# Ranking Antibody Mutants Against a DUF6950 Domain-Containing Protein

Target, from a DUF6950 domain-containing protein: MHIADFVAAEAQKPFRWGETDCASTADRWIKDKTGLSPLVRAGLIYRDEYDATAILIERGGFPVIVNRAMKLVGFEKTEAPQIGDVGLILRSGRMCLAIRTETLWFSRDESGLVGAPLDAVWKAWRIQCQ

Starting antibody Fv, numbered sequentially along each chain: VH: QVQLQESGPGLVKPSETLSLTCTVSGFSVSDYDWHWVRQAPGKGLEWLGVINDLLWTHYNTPFTSRLTISVDTSKNQFSLKLSSVTAADTAVYYCAREDLLPLDHWGQGTLVTVSS VL: EIVLTQSPDFQSVTPKEKVTITCRASQSVENMLHWYQQKPDQSPKLLIKHANKLESGIPSRFSGSGSGTDFTLTINSLEAEDAATYYCQQSQSFPWTFGQGTKLEIK

The two are predicted to dock like this:
Amino acid sequence: MHIADFVAAEAQKPFRWGETDCASTADRWIKDKTGLSPLVRAGLIYRDEYDATAILIERGGFPVIVNRAMKLVGFEKTEAPQIGDVGLILRSGRMCLAIRTETLWFSRDESGLVGAPLDAVWKAWRIQCQ
Amino acid sequence: QVQLQESGPGLVKPSETLSLTCTVSGFSVSDYDWHWVRQAPGKGLEWLGVINDLLWTHYNTPFTSRLTISVDTSKNQFSLKLSSVTAADTAVYYCAREDLLPLDHWGQGTLVTVSS
Amino acid sequence: EIVLTQSPDFQSVTPKEKVTITCRASQSVENMLHWYQQKPDQSPKLLIKHANKLESGIPSRFSGSGSGTDFTLTINSLEAEDAATYYCQQSQSFPWTFGQGTKLEIK
Repeated sequence: MHIADFVAAEAQKPFRWGETDCASTADRWIKDKTGLSPLVRAGLIYRDEYDATAILIERGGFPVIVNRAMKLVGFEKTEAPQIGDVGLILRSGRMCLAIRTETLWFSRDESGLVGAPLDAVWKAWRIQCQ
Repeated sequence: QVQLQESGPGLVKPSETLSLTCTVSGFSVSDYDWHWVRQAPGKGLEWLGVINDLLWTHYNTPFTSRLTISVDTSKNQFSLKLSSVTAADTAVYYCAREDLLPLDHWGQGTLVTVSS
Repeated sequence: EIVLTQSPDFQSVTPKEKVTITCRASQSVENMLHWYQQKPDQSPKLLIKHANKLESGIPSRFSGSGSGTDFTLTINSLEAEDAATYYCQQSQSFPWTFGQGTKLEIK
């Protein structure tokens, strides 16, 4: 699926923990592009905010979980993200997973679809078929 | 055993550049995120900035124009440069390793005095 | 920027007593709150990570609790060697920030 079509499809969805939050949205894109679900394979499976918070507390926080999930499935970090890559972005003082588009990092939070400037990235992974 | 050791001049003149190096042993500097923290005499801890394993940096707001953090992988070191120093920059400077977000290893600290 | 406010600033305590130090964040840091001990003329030492996980090698009399904005460090049965300044620190968002510190003295 092309990134523009993915974004259009995601725009039709409300925010829901475990389905359309920033982690689930990025994992769905990764699965569409590669057939792999690194976050699901890493055990980041939850149905509400309480369950998500419990996993984060046990596992050392969101950036740690993401870093380990990407390593588990063999995705390499990149200092030069390309369209379709996934990154941890810094937005409003918090780290979220986002998908690199031509002009911004596309993400989702409780307010809906959000974008972050290209320079908001803190870590990034190359998303491609293995 | 992971060890971090700060080194550099203990005295720096006002308006000049403070330059410190942290030598890392027991781990590769390329495998972790590395921080600088300082503590003015009798005061609390102040976070200065970080360099990550992709060599990207984030600096505390007051230091964005004066601070540079860098890595030298061939020497297994990372460094701090703070330009245009004043007496307010007199502090003990610590290097620290980040593992899974907390700063789990700290250097012993080095006092830098800014004085004519 | 997330401000961390510790309470109390200073406490004089008797050995064997239970000591409680609080840290309040100006906005949620989830569980990304860590505690450090700094003895005089020494570097800080990590005690508690991720709000409630004891760092390896730290005595079990130390414990941490809380999430979101309100956090507590507890020392059960204080030892004389615990005389130090204690700092909370958040890693939820840049810039990372420390609390102002809590100094514990043994009478």

All structures and binding outcomes here are computed predictions, not measurements.

## 1. Heavy-chain D33Y

The starting design is the current lead. Its heavy-chain Asp33, in CDR-H1, forms a salt bridge with target Lys123, and D33Y replaces it with tyrosine.

Against the current lead, D33Y is predicted to make a far poorer binder. The mutant cannot be placed reliably on the target. Tyrosine removes the negative charge and adds bulk, and either change could be responsible. Asp33 stays.

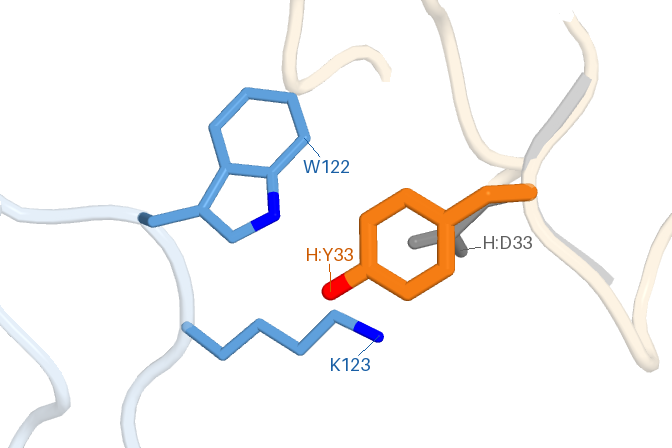
Heavy-chain D33Y laid onto the earlier design's pose, with the old side chain gray, the new one orange, and target Trp122 and Lys123 blue. Only one of the repeated predictions is pictured each time, with dashes for its possible hydrogen bonds; the text follows the consensus of the predictions, so the two can differ.

## 2. Light-chain S93G

Light-chain Ser93, in CDR-L3, rests against Gly93 in a target loop. S93G removes its side chain.

With this mutation, predicted binding stays about flat. The new glycine only grazes target Gly93, which suggests that the serine's packing contributes little. The current lead is unchanged.

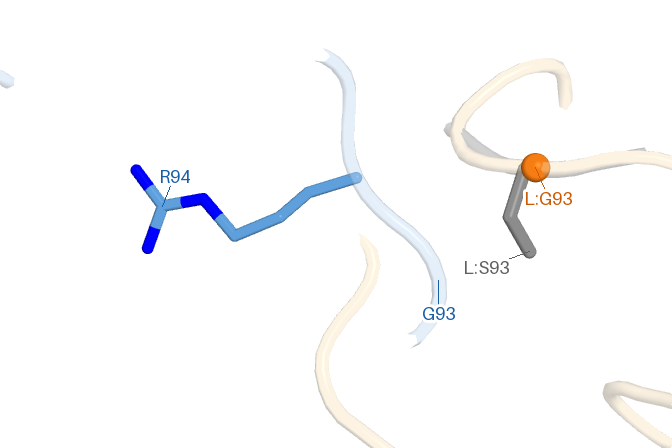
Light-chain S93G beside target Gly93 and Arg94.

## 3. Light-chain F94I

Light-chain Phe94, also in CDR-L3, lies against target Leu90 and Trp122. F94I trades its aromatic ring for a branched aliphatic side chain.

In predicted binding, this mutant underperforms the current lead by a wide margin. No dependable bound arrangement emerges. Isoleucine is hydrophobic too, but it probably cannot reproduce the broad, flat surface that phenylalanine offers those two residues. Phe94 stays.

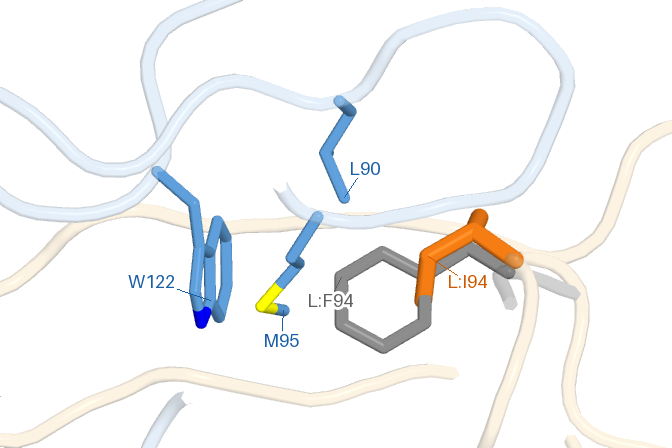
Light-chain F94I laid onto the earlier design's pose, with target Leu90, Met95 and Trp122.

## 4. Light-chain F94L

F94L replaces the same light-chain ring, facing target Leu90 and Trp122, with leucine, which branches one carbon farther from the backbone than isoleucine.

The direction of predicted binding is downward, though less steeply than with isoleucine. The mutant's placement is again uncertain. Together, the two mutations suggest that this position needs the ring's size or shape as well as its hydrophobicity. The current lead keeps Phe94.

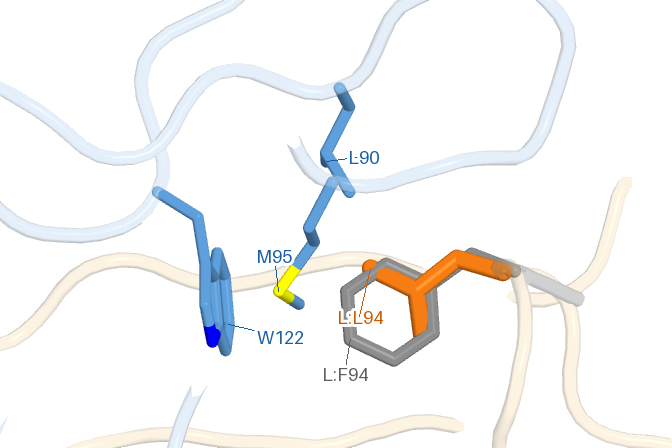
Light-chain F94L laid onto the earlier design's pose, with target Leu90, Met95 and Trp122.

## 5. Heavy-chain N52F

Heavy-chain Asn52, in CDR-H2, sits against target Trp122 and hydrogen-bonds to its backbone. N52F exchanges the small amide for a phenyl ring.

N52F is predicted to leave the antibody a much weaker binder than the current lead. The model settles on no trustworthy complex. A phenylalanine side chain cannot make that hydrogen bond, and it may also crowd the tryptophan. Asn52 is retained.

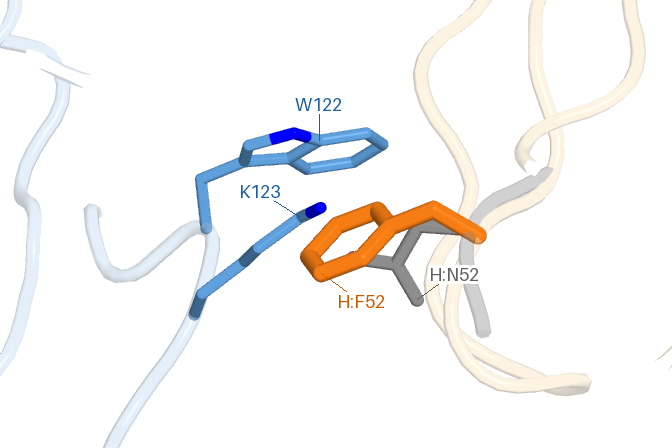
Heavy-chain N52F laid onto the earlier design's pose, with target Trp122 and Lys123.

## 6. Heavy-chain L54V

Heavy-chain Leu54, in CDR-H2, contacts Thr78 in a target loop. L54V shortens the side chain while keeping it nonpolar.

If this mutation is applied, binding is expected to fall sharply. The new contacts cannot be assigned with confidence. Valine branches right next to the backbone and reaches less far, so it may fit this surface poorly or disturb the CDR's shape. Leu54 stays.

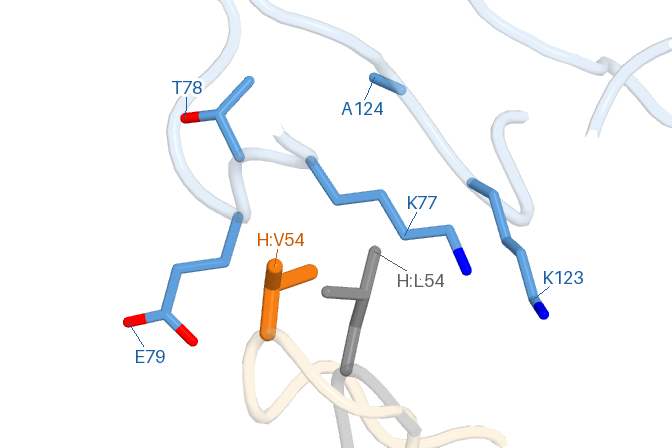
Heavy-chain L54V near target Lys77, Thr78 and Lys123.

## 7. Heavy-chain T57S

Heavy-chain Thr57, in CDR-H2, makes only glancing contact with target Trp122. T57S keeps its hydroxyl and removes a methyl group.

The mutant ranks far below the current lead in predicted binding, and its position on the target is unresolved. So faint a contact does not explain so large a loss. Threonine may help shape the loop between heavy-chain Trp56 and His58, which both touch target Trp122. Thr57 is kept.

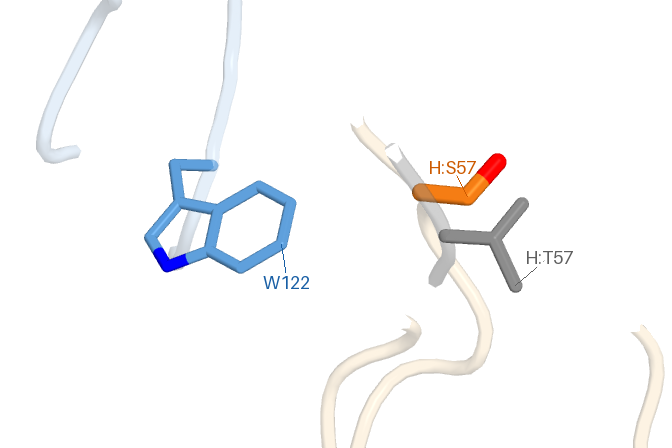
Heavy-chain T57S beside target Trp122.

## 8. Light-chain S93L

Light-chain Ser93 still lies against target Gly93. S93L puts a larger, nonpolar side chain at this CDR-L3 position.

Predicted binding shows no clear movement either way. Leucine contacts target Gly93, as serine does. Since glycine, serine and leucine all fare similarly, side-chain identity appears to matter little here. The current lead keeps Ser93.

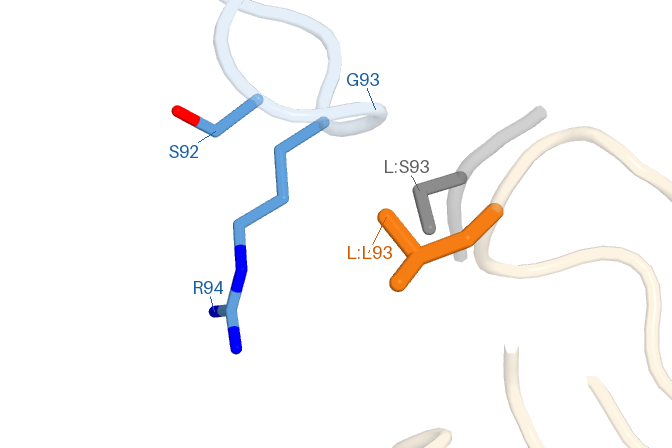
Light-chain S93L beside target Ser92, Gly93 and Arg94.

## 9. Light-chain Q92L

Light-chain Gln92, in CDR-L3, brushes target Gly93 and Arg94. Q92L replaces its polar amide with a branched hydrocarbon.

Against the current lead, Q92L is predicted to make a better binder. Leucine touches the same two residues just as lightly, so the contacts do not explain the gain. One possibility is that a nonpolar side chain is easier to shield from water than an amide without a partner. This mutant becomes the current lead.

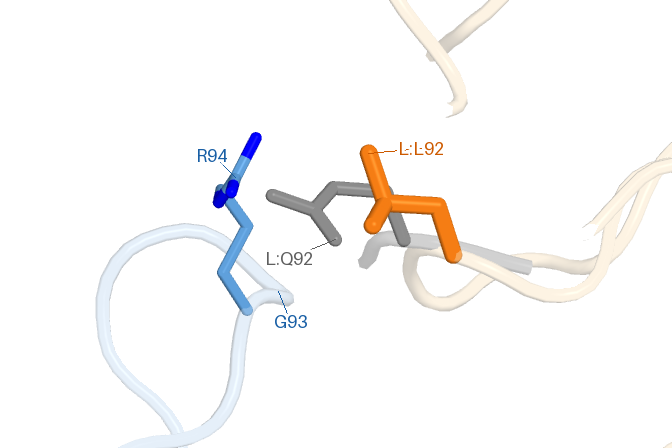
Light-chain Q92L beside target Gly93 and Arg94.

## 10. Heavy-chain L100E

Heavy-chain Leu100, in CDR-H3, leans on Val64 in a target helix. L100E introduces a negatively charged glutamate.

With this mutation added, predicted binding rises greatly. Glu100 keeps the contact with target Val64 and forms a salt bridge with target Arg68, one helical turn away. It likely suits the site because its methylene groups can pack while its carboxylate pairs with the arginine.

Elsewhere, heavy-chain Asp53 gains a salt bridge with target Lys123, and light-chain Ser93 comes against target Arg94, both of which may contribute. L100E joins light-chain Q92L in the current lead.

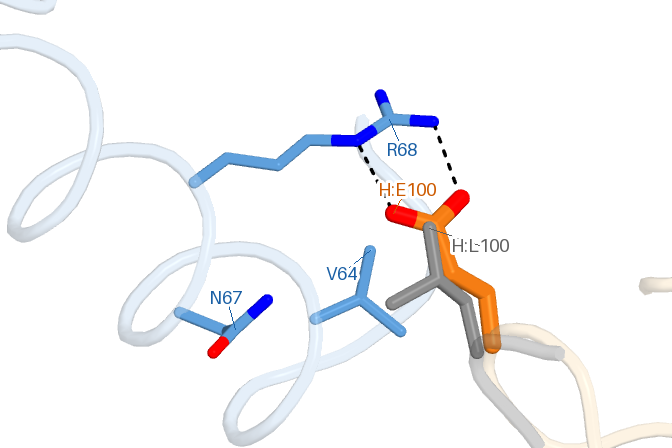
Heavy-chain L100E with target Val64, Asn67 and Arg68.

## 11. Light-chain M32F

In the current lead, light-chain Met32 of CDR-L1 rests on target Gly61. M32F swaps its flexible side chain for an aromatic one.

This mutant trails the current lead by a long way in predicted binding. Phenylalanine still meets target Gly61, so no lost contact accounts for the drop. A rigid ring may adapt to the loop's exposed backbone less well than slender methionine. Met32 stays.

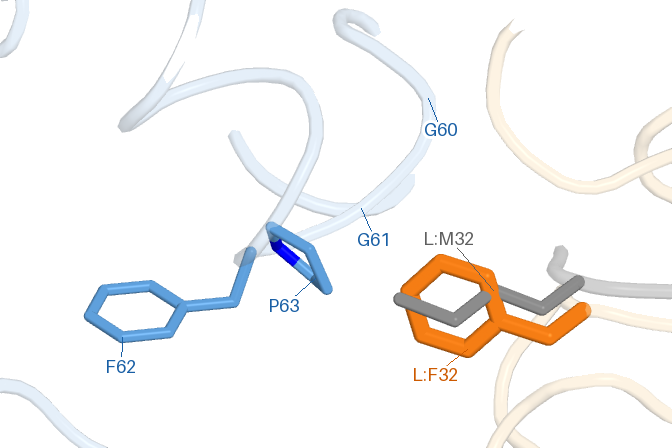
Light-chain M32F with target Gly60, Gly61, Phe62 and Pro63.

## 12. Light-chain E30L

Light-chain Glu30, in CDR-L1, forms a salt bridge with target Arg94 in the starting design, but in the current lead it only skims target Leu56. E30L makes it nonpolar.

The direction of predicted binding is upward. Leu30 settles against target Leu56, a hydrophobic pairing that probably suits this helix better than a charge does. Light-chain Met32 also gains contact with target Gly60, and light-chain Ser93 hydrogen-bonds to the backbone of target Gly93. A residue's role can shift as a design changes, so its contacts are worth rechecking. E30L is carried forward.

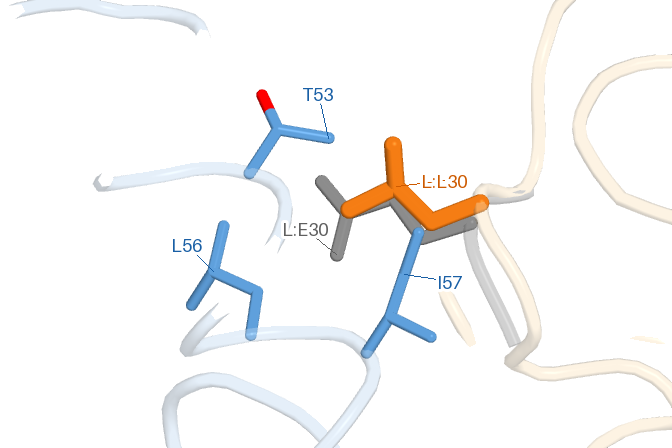
Light-chain E30L with target Thr53, Leu56 and Ile57.

## 13. Heavy-chain E100M

Heavy-chain Glu100 contacts target Val64 and pairs with target Arg68. E100M substitutes an uncharged side chain of similar length in CDR-H3.

E100M is predicted to leave the antibody a poorer binder than the current lead. Methionine scarcely engages either residue. Heavy-chain His58 gains contact with target Leu90, while heavy-chain Asp53 loses its packing against target Lys77. Both leucine and methionine fare worse than glutamate here, which points to charge as the useful feature. Glu100 stays.

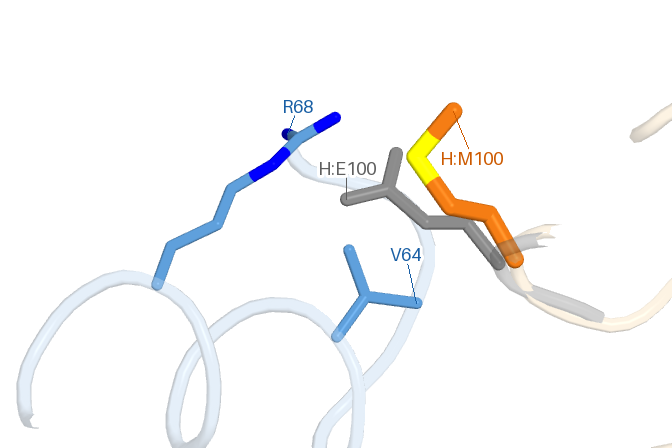
Heavy-chain E100M with target Val64 and Arg68.

## 14. Heavy-chain D33Y

Heavy-chain Asp33 still forms its salt bridge with target Lys123. D33Y now places tyrosine in CDR-H1 alongside the mutations carried forward.

In this background, binding is again expected to drop steeply, with no reliable bound structure. The gains elsewhere apparently cannot make up for replacing this small acid with a large neutral ring. The current lead is unchanged.

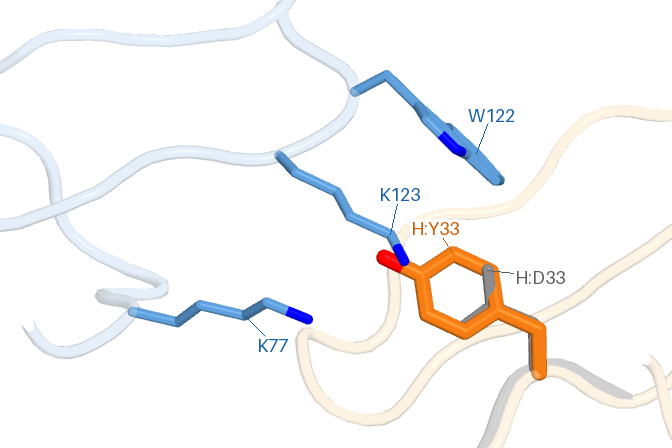
Heavy-chain D33Y laid onto the earlier design's pose, with target Lys77, Trp122 and Lys123.

## 15. Light-chain N31Q

Light-chain Asn31, in CDR-L1, touches target Ile57 and hydrogen-bonds to its backbone. N31Q lengthens the side chain by one methylene group.

The mutant roughly matches the current lead in predicted binding. Glutamine stays against target Ile57 but loses the hydrogen bond, suggesting that this particular bond adds little. Asn31 is retained.

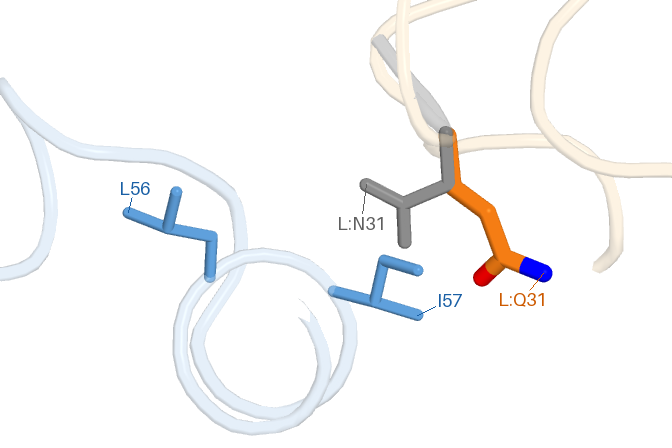
Light-chain N31Q beside target Leu56 and Ile57.

## 16. Heavy-chain L54F

Heavy-chain Leu54 now nestles among target Lys77, Thr78 and Lys123. L54F enlarges this CDR-H2 side chain.

Predicted binding moves sharply downward. Phenylalanine keeps only the contact with target Lys77. Packing is also lost between heavy-chain Asp53 and target Lys77, and between light-chain His50 and target Gly60, hinting that the whole antibody shifts. With both smaller valine and larger phenylalanine disfavored, the site seems to select for leucine's shape. Leu54 stays.

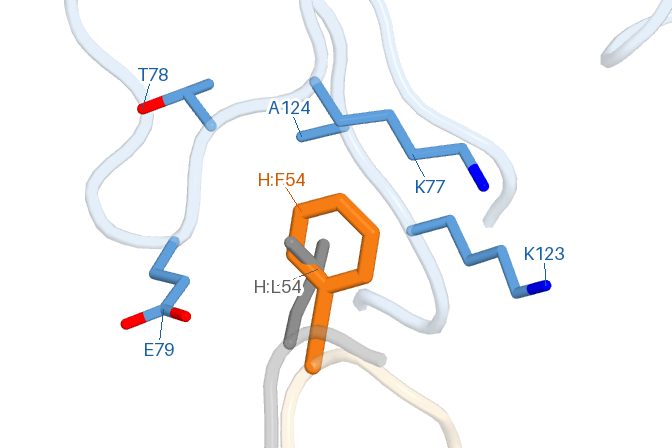
Heavy-chain L54F near target Lys77, Thr78 and Lys123.

## The final design and what the target wants

The best design in the series carries heavy-chain L100E with light-chain E30L and Q92L. It is predicted to bind far better than the starting design, and its interface is modelled with confidence.

Final sequence: VH: QVQLQESGPGLVKPSETLSLTCTVSGFSVSDYDWHWVRQAPGKGLEWLGVINDLLWTHYNTPFTSRLTISVDTSKNQFSLKLSSVTAADTAVYYCAREDELPLDHWGQGTLVTVSS VL: EIVLTQSPDFQSVTPKEKVTITCRASQSVLNMLHWYQQKPDQSPKLLIKHANKLESGIPSRFSGSGSGTDFTLTINSLEAEDAATYYCQQSLSFPWTFGQGTKLEIK

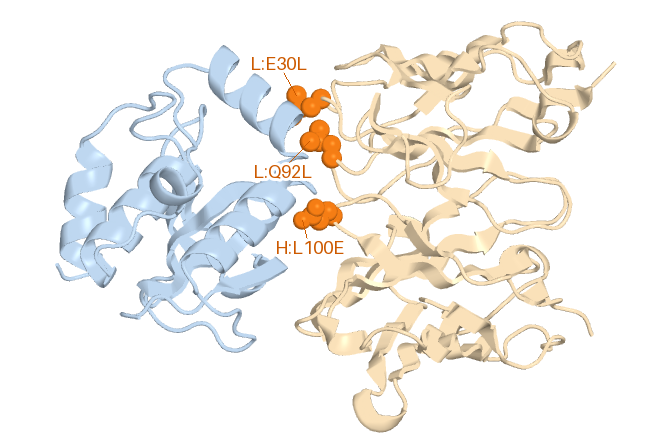
The whole final complex, with the target pale blue, the antibody pale orange, and side chains that differ from the start as orange spheres.

The predictions favor acidic heavy-chain residues opposite the target's positive charges: Asp33 at Lys123, Asp53 at Lys77 and Lys123, and Glu100 at Arg68. Around target Trp122, they favor an aromatic ring at light-chain position 94 and a compact hydrogen-bonding asparagine at heavy-chain position 52. Heavy-chain Val50, Trp56 and His58 also surround that tryptophan, although their roles, like that of Asp53, are inferred from contacts alone.

Among nonpolar side chains, the predictions favor leucine at heavy-chain position 54 by target Thr78, at light-chain position 30 by target Leu56, and at light-chain position 92 by target Arg94. Flexible light-chain Met32 is preferred over target Gly60 and Gly61. Light-chain positions 31 and 93 tolerate the substitutions tried.

The predictions argue against removing the charge at heavy-chain positions 33 and 100, or replacing light-chain Phe94 with an aliphatic residue. They also disfavor phenylalanine at heavy-chain positions 52 and 54 or light-chain position 32, and any trimming like that tried at heavy-chain Leu54 and Thr57, even though Thr57 hardly meets the target.